# Fitting a helical minibinder to a DUF5675 protein

An exposed patch of beta strands poses an awkward chemical problem. Its greasy side chains need covering, but the polar groups around them give up water reluctantly and need new partners in return. This site on a DUF5675 domain-containing protein combines valine, isoleucine and phenylalanine with charged neighbors and a short helix.

The target sequence: MRLIQKRRYFEELTLSEVFTDKGEFVCRLVERPYLNNQPNVSCVPEGVYIFSPHKSPSQGDCFILEAHSLGVYTQTHPKAVRTHILWHVGNTAKDVIGCAAVGQEFTSIGGAWGVNNSRVTLDRLKKLITKQTFLIIEKH

The starting binder, 63 residues long: MKDKYTLADILALLQEVLEERGEEGELTDEQMEKFNEIGAEILKSGKKYSKKEAVKIVKEILK

A model of the two together, with the target as the first chain:
Amino acid sequence: MRLIQKRRYFEELTLSEVFTDKGEFVCRLVERPYLNNQPNVSCVPEGVYIFSPHKSPSQGDCFILEAHSLGVYTQTHPKAVRTHILWHVGNTAKDVIGCAAVGQEFTSIGGAWGVNNSRVTLDRLKKLITKQTFLIIEKH
Amino acid sequence: MKDKYTLADILALLQEVLEERGEEGELTDEQMEKFNEIGAEILKSGKKYSKKEAVKIVKEILK
Repeated sequence: MRLIQKRRYFEELTLSEVFTDKGEFVCRLVERPYLNNQPNVSCVPEGVYIFSPHKSPSQGDCFILEAHSLGVYTQTHPKAVRTHILWHVGNTAKDVIGCAAVGQEFTSIGGAWGVNNSRVTLDRLKKLITKQTFLIIEKH
Repeated sequence: MKDKYTLADILALLQEVLEERGEEGELTDEQMEKFNEIGAEILKSGKKYSKKEAVKIVKEILK
């Protein structure tokens, strides 16, 4: 099973819907705007990623992205532009600092768009995606 | 239908080959770099491939 993330870009955030390669809905994401892959302020570039179950000291169970030709590494590296880019629990773009918050539905939170049911959704994803696969990030 | 392979179809083929080898998730750094380079080109172009071309792409990644 491969994942396809279809992004819509807005001035203050990026919203995505994720599907399997057979067209089945998986989850929704919120990310920061795209700002030239700049660390700590931008979501990661469109492209093809290796996508793996992961366990983070700060986030616990999550998923990690890797695409070396896009400067995205799992750990510190001389060629890395970004490291430790995760799908993890969160609700708004401010919660993620360049990562992605997973959720079930888009919702308004304090006047800003985000995702709901993030913990429940992440727990469901961990049962669905148990081993490394590929993620395609593309514009809707 | 399957005469026109998308990027997703090519990745499915690649994953099948890795599983057959018992190498699931074991791309070398060089293979990873080739995978990302080729994947980015395909995604940008939106090109579709014949089965023969798709197999050649997978072999190039795993070379």

All structures and binding effects described here came from a prediction model, not a laboratory experiment. A script chose the swaps, and each variant was built on the running best and compared with it. Swap positions always refer to the binder.

## 1. Positions 12 and 32

Swapping A to D at position 12 and M to L at position 32 was predicted to diminish binding. Binder A12, in the first helix, had rested against target R2, while M32, in the second, had touched target I50, E66 and H68. The variant could not be placed reliably, leaving no new contacts to explain the loss. The starting design remained the running best.

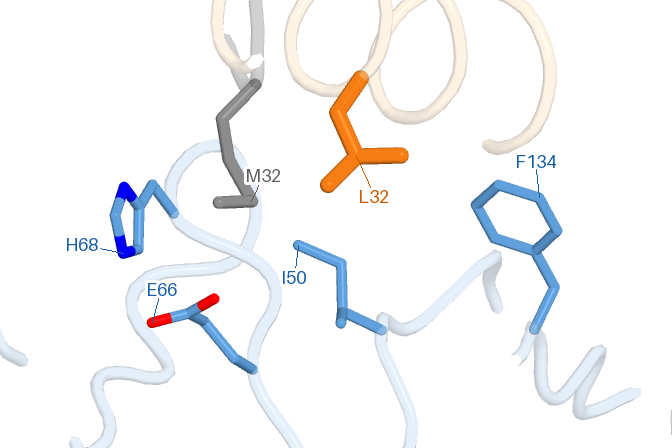
M to L at position 32, with the old side chain gray, the new one orange, and target I50, E66, H68 and F134 blue. In every panel, a dashed line is a polar contact in that particular model; a bond that most other predictions lack is treated as absent in the text.

## 2. Position 36

A single swap, N to S at position 36, was predicted to boost binding greatly. Asparagine had simply leaned on target A67 and S69. Serine kept the A67 contact and hydrogen bonded to S69 and to the backbone of H68 and S69. Binder E33 and E37 also reached target S69, and binder F35 met target Y49. The shorter side chain probably let the surfaces settle closer. This became the running best.

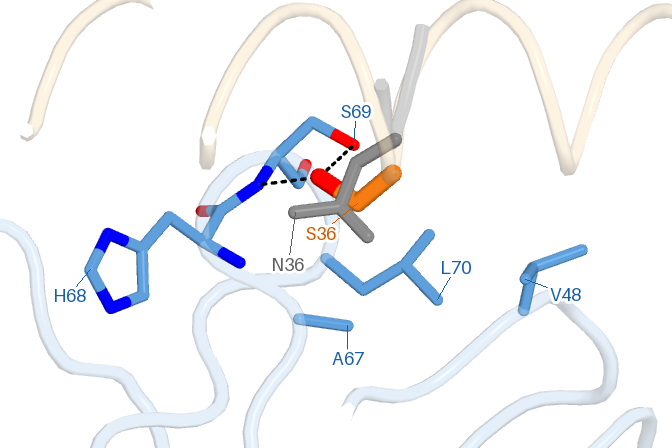
N to S at position 36, beside target A67, H68 and S69.

## 3. Positions 11 and 15

Together, L to Y at position 11 and Q to M at position 15 were predicted to diminish binding sharply. The leucine had covered target V48, F134 and I136, and the glutamine had hydrogen bonded to target R2, T133 and the Q132 backbone. No trustworthy arrangement emerged, though tyrosine's bulk and the loss of glutamine's amide were both plausible causes. Neither swap was kept.

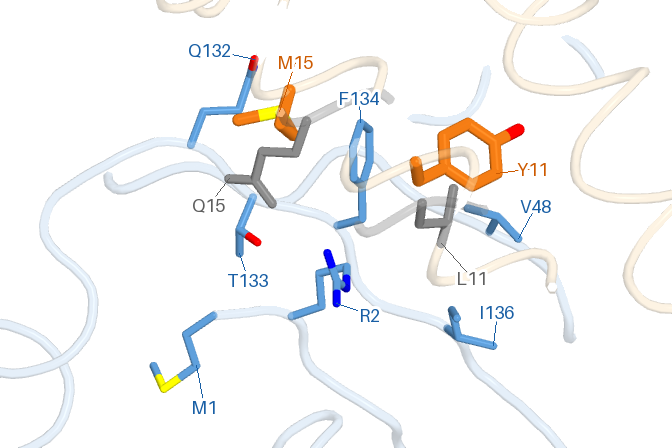
L to Y at position 11 and Q to M at position 15, near target R2, V48, T133 and F134.

## 4. Positions 27 and 32

With L to A at position 27 and M to L at position 32, predicted binding diminished steeply. Binder L27, in a loop, had only grazed target I50, which binder M32 also contacted. The new complex was too uncertain to interpret, and the variant was dropped. Leucine at 32 had now featured in two losses, but never alone.

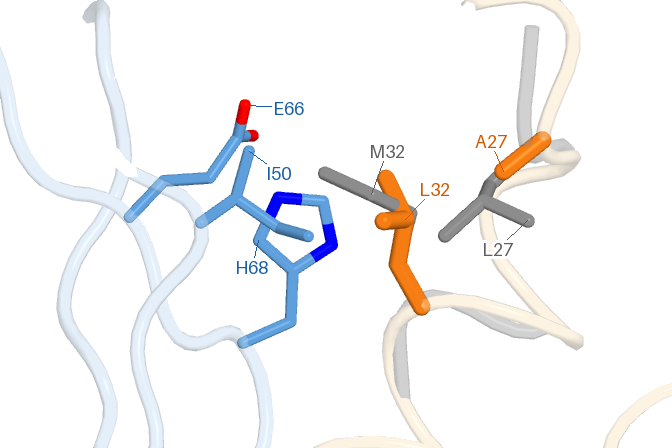
L to A at position 27 and M to L at position 32, with target I50, E66 and H68.

## 5. Positions 7 and 29

This variant combined L to F at position 7 with D to L at position 29, and was predicted to diminish binding severely. Binder L7 had sat against target V48 and I136, whereas D29 had scarcely reached target H68. A rigid ring may have fitted poorly at 7, but without a dependable placement, neither swap could be singled out. Both were discarded.

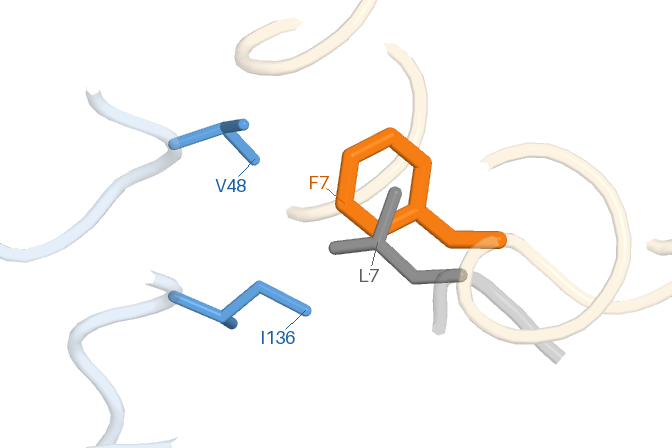
L to F at position 7, facing target V48 and I136.

## 6. Positions 7 and 32

Changing L to N at position 7 and M to H at position 32 greatly diminished predicted binding. Histidine retained methionine's partners, target I50, E66 and H68. Asparagine, however, lost target V48 and only brushed I136, suggesting that a small polar group was poor cover for these hydrophobic residues. The running best stood.

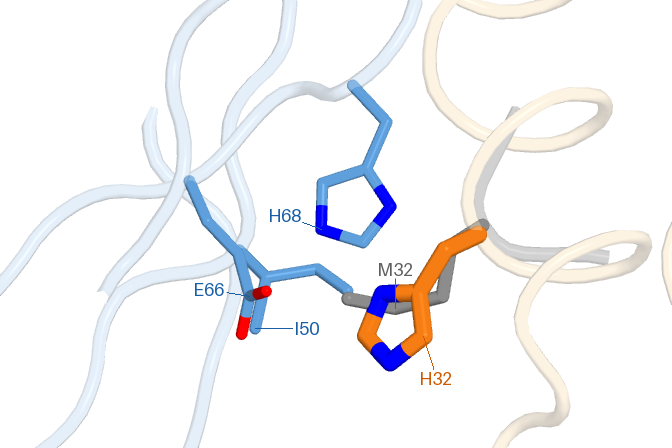
M to H at position 32, among target I50, E66 and H68.

## 7. Positions 40 and 43

The pairing of A to L at position 40 and L to F at position 43 was predicted to boost binding. Alanine had hardly touched target V48, while leucine reached target S69 and L70. Phenylalanine kept the old contacts with target E46, G47, I136 and E138 and added V48 and I137. The larger side chains probably buried more surface. Both entered the running best.

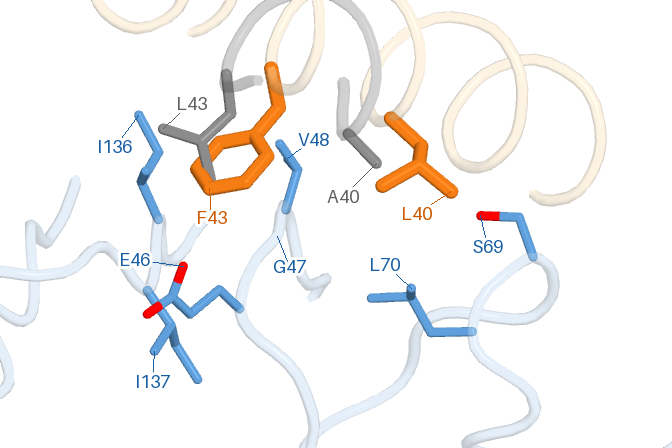
A to L at position 40 and L to F at position 43, with target G47, V48, L70 and I136.

## 8. Position 40

Replacing that leucine, L to E at position 40, left predicted binding about the same. Glutamate lost target S69 but still lay against L70, presumably through the carbon stem of its side chain. This tolerance hinted that binder F43 had mattered more in the preceding gain. Leucine stayed.

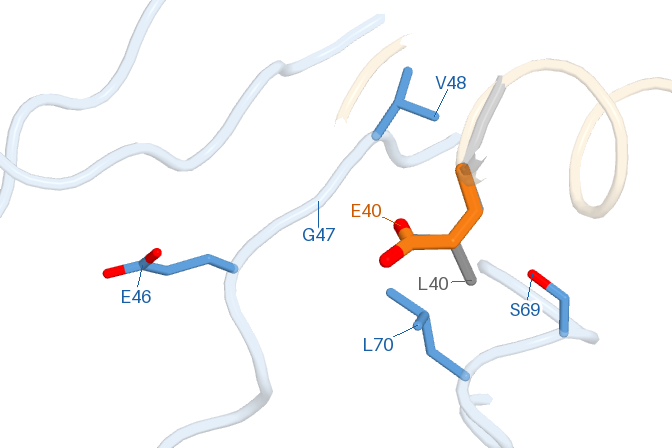
L to E at position 40, near target S69 and L70.

## 9. Position 8

Predicted binding hardly moved with A to V at position 8. Alanine had skimmed target I4, D21 and I136, and valine made firmer contact with D21. Pressing a hydrocarbon against a charged residue probably offered little reward, and the swap was not adopted.

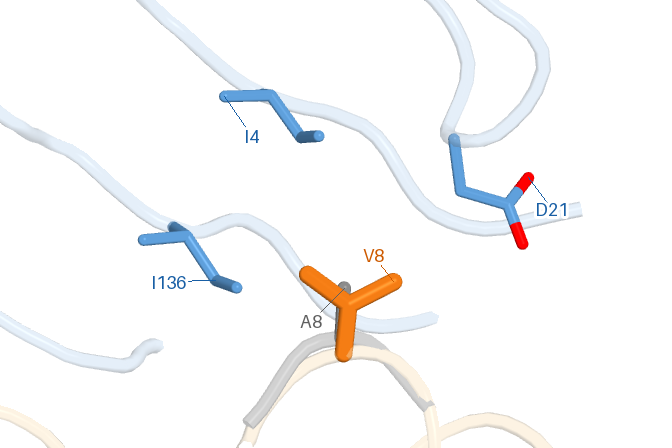
A to V at position 8, beside target I4, D21 and I136.

## 10. Positions 32 and 33

Two neighboring swaps, M to K at position 32 and E to D at position 33, were predicted to boost binding. In the running best, methionine had touched only target I50. Lysine lay along I50, E66 and H68 and formed a salt bridge with E66, while aspartate preserved the hydrogen bond to target H68. Binder S36 lost some of its hydrogen bonding to target S69.

Lysine's greasy stem and charged tip seemed suited to this boundary between nonpolar and acidic surface, although its effect was not isolated. The pair was carried forward.

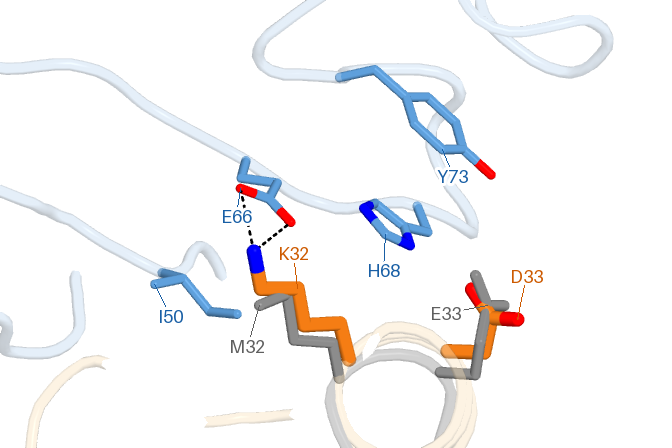
M to K at position 32 and E to D at position 33, with target I50, E66 and H68.

## 11. Position 14

Swapping L to F at position 14 made no appreciable difference to predicted binding. Either side chain rested on target F134, and the ring found no additional partner, so aromatic character apparently added little. The running best kept its leucine.

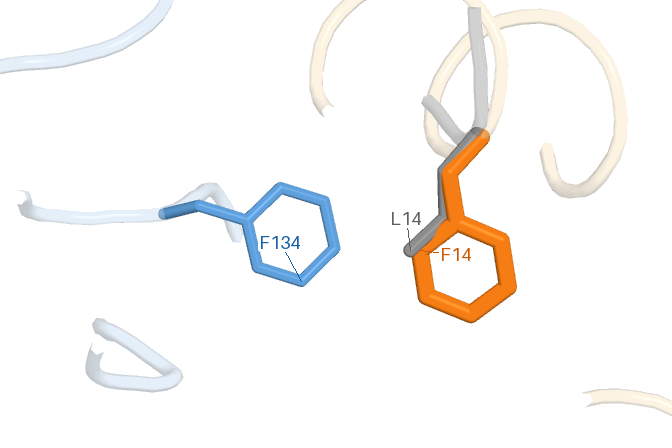
L to F at position 14, against target F134.

## 12. Position 7

The variant with L to I at position 7 was predicted to bind about as well as the running best. Isoleucine covered target V48 and I136 just as leucine had, suggesting that similar size and greasiness were enough despite the different branching. It was not retained.

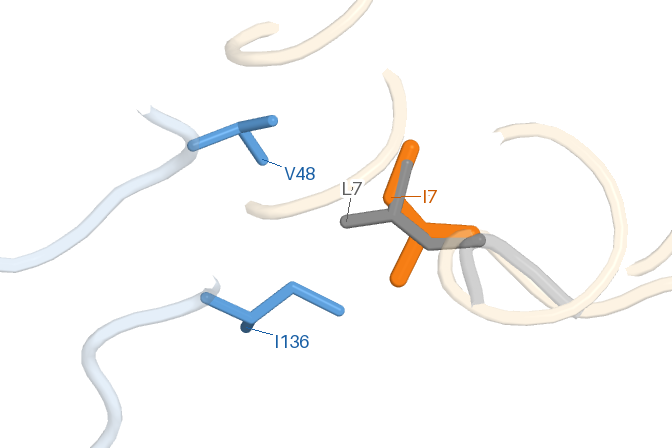
L to I at position 7, next to target V48 and I136.

## 13. Positions 35 and 36

Combining F to Y at position 35 with S to G at position 36 was predicted to diminish binding. Tyrosine held on to target V48, Y49, I50 and F134 and added a hydrogen bond to the Y49 backbone. Glycine bonded to target S69 through its own backbone but lacked serine's packing and its bonds to the backbone of H68 and S69. That loss, or glycine's tendency to loosen helices, may have been responsible. Both swaps were set aside.

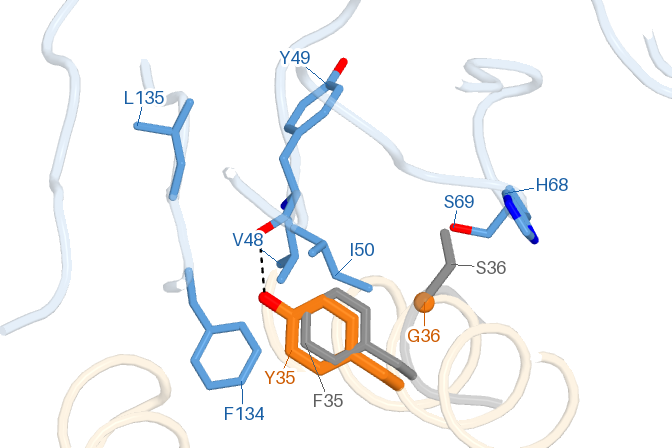
F to Y at position 35 and S to G at position 36, with target Y49, I50, H68 and S69.

## 14. Positions 15 and 43

After Q to Y at position 15 and F to R at position 43, predicted binding diminished drastically. Tyrosine touched target R2, T133 and F134 but made none of glutamine's hydrogen bonds. Arginine formed a salt bridge with target E46 while abandoning V48, I136, I137 and E138. The new charge pair apparently could not repay the combined losses, and the running best was unchanged.

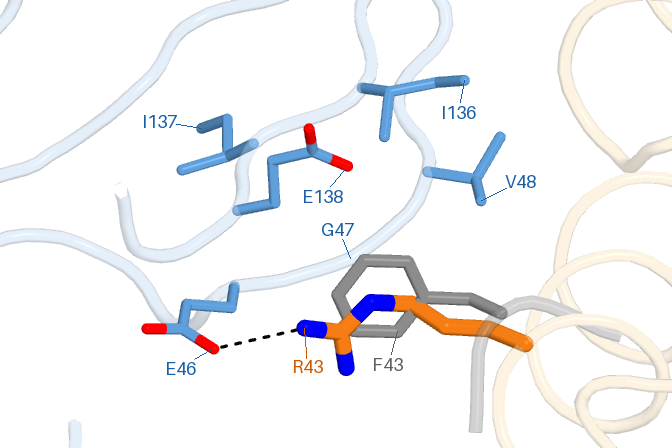
F to R at position 43, near target E46, G47, V48 and I136.

## 15. Positions 35 and 37

Predicted binding held steady with F to L at position 35 and E to K at position 37. Leucine kept target I50 and F134 but gave up V48 and Y49. Position 37 lost its backbone hydrogen bond to target S69, while binder S36 regained bonds to that residue, perhaps compensating. Neither swap went forward.

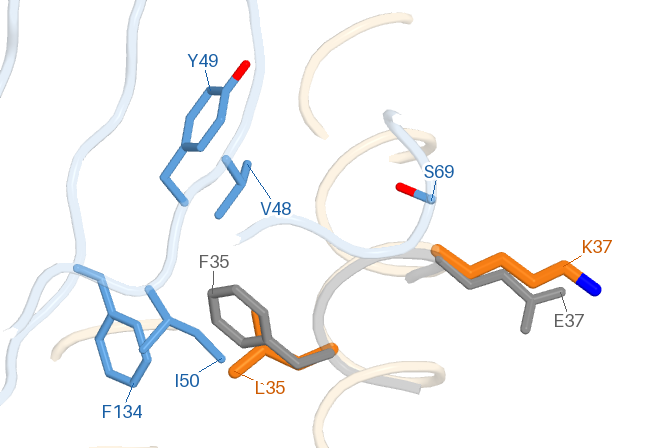
F to L at position 35 and E to K at position 37, with target I50, S69 and F134.

## 16. Positions 11 and 40

Introducing L to N at position 11 and L to A at position 40 had little effect on predicted binding. Asparagine retained target F134 but lost V48 and I136, and alanine fell short of target L70. Although binder L27 gained target I50 and binder S36 recovered bonds to target S69, the contacts did not fully explain this tolerance. The running best kept both leucines.

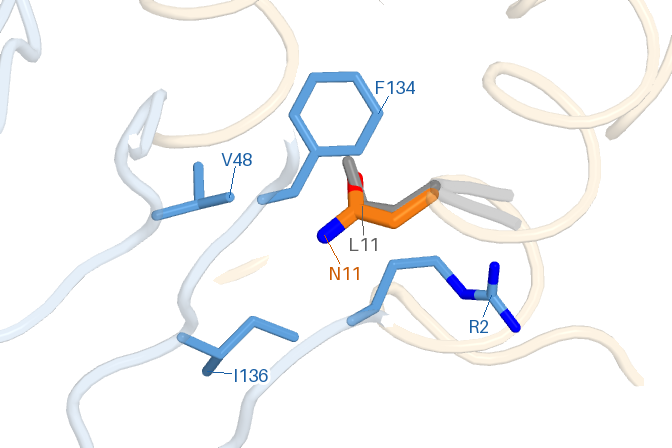
L to N at position 11, facing target V48, F134 and I136.

## 17. Positions 11 and 39

The swaps L to Y at position 11 and G to F at position 39 were predicted to diminish binding heavily. Tyrosine traded target V48 and I136 for R2 and T133, and binder Q15 lost its hydrogen bonds to target Q132 and T133. Phenylalanine pressed on target V48, which glycine had only just reached. Either ring could have crowded the interface, and the variant was rejected.

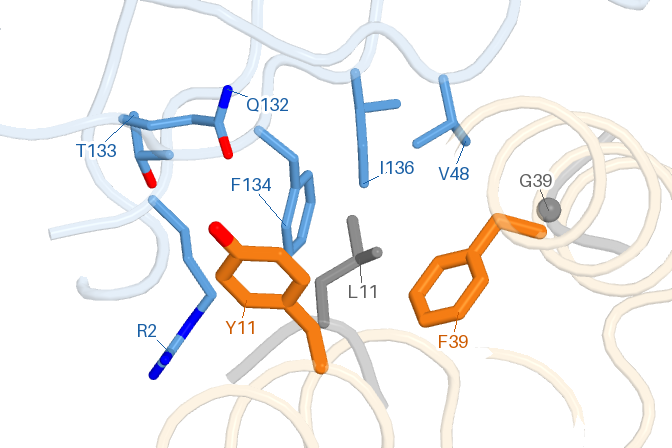
L to Y at position 11 and G to F at position 39, with target R2, V48, T133 and F134.

## What the target wants from a binder

The overall best was variant 10, predicted to bind far better than the start. It carried K32, D33, S36, L40 and F43, all in the binder's second helix.

Its sequence: MKDKYTLADILALLQEVLEERGEEGELTDEQKDKFSEIGLEIFKSGKKYSKKEAVKIVKEILK

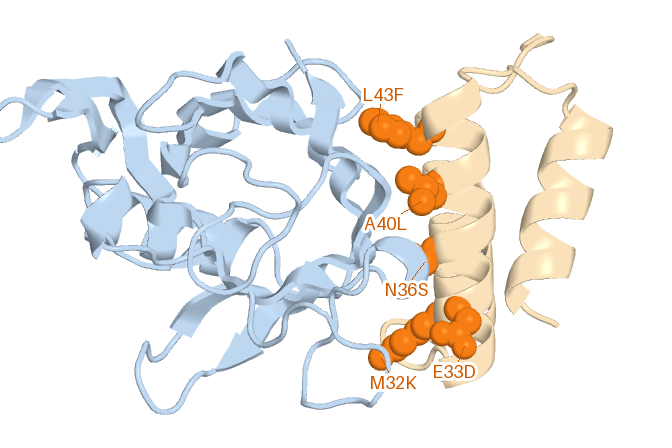
The final complex, with the target pale blue, the binder pale orange and the changed side chains as orange spheres.

The predictions favored hydrophobic cover over target V48, I50, F134 and I136, bordered by well-placed polar groups. The clearest preference was for a small hydrogen bonding side chain, serine, at binder position 36, facing the backbone of target H68 and S69. Paired swaps also supported phenylalanine at 43, spanning the target's strands, and lysine at 32, reaching target E66. Elsewhere on the binder, leucine or isoleucine suited position 7, and leucine or phenylalanine suited 14 and 35. Position 40 was forgiving.

The warnings were less certain, since every loss involved two swaps. The predictions disfavored variants that removed the hydrogen bonding side chains of binder Q15 or S36, placed aromatic rings at 7, 11 or 39, used leucine or histidine at 32, or replaced hydrophobic cover with asparagine at 7 or arginine at 43.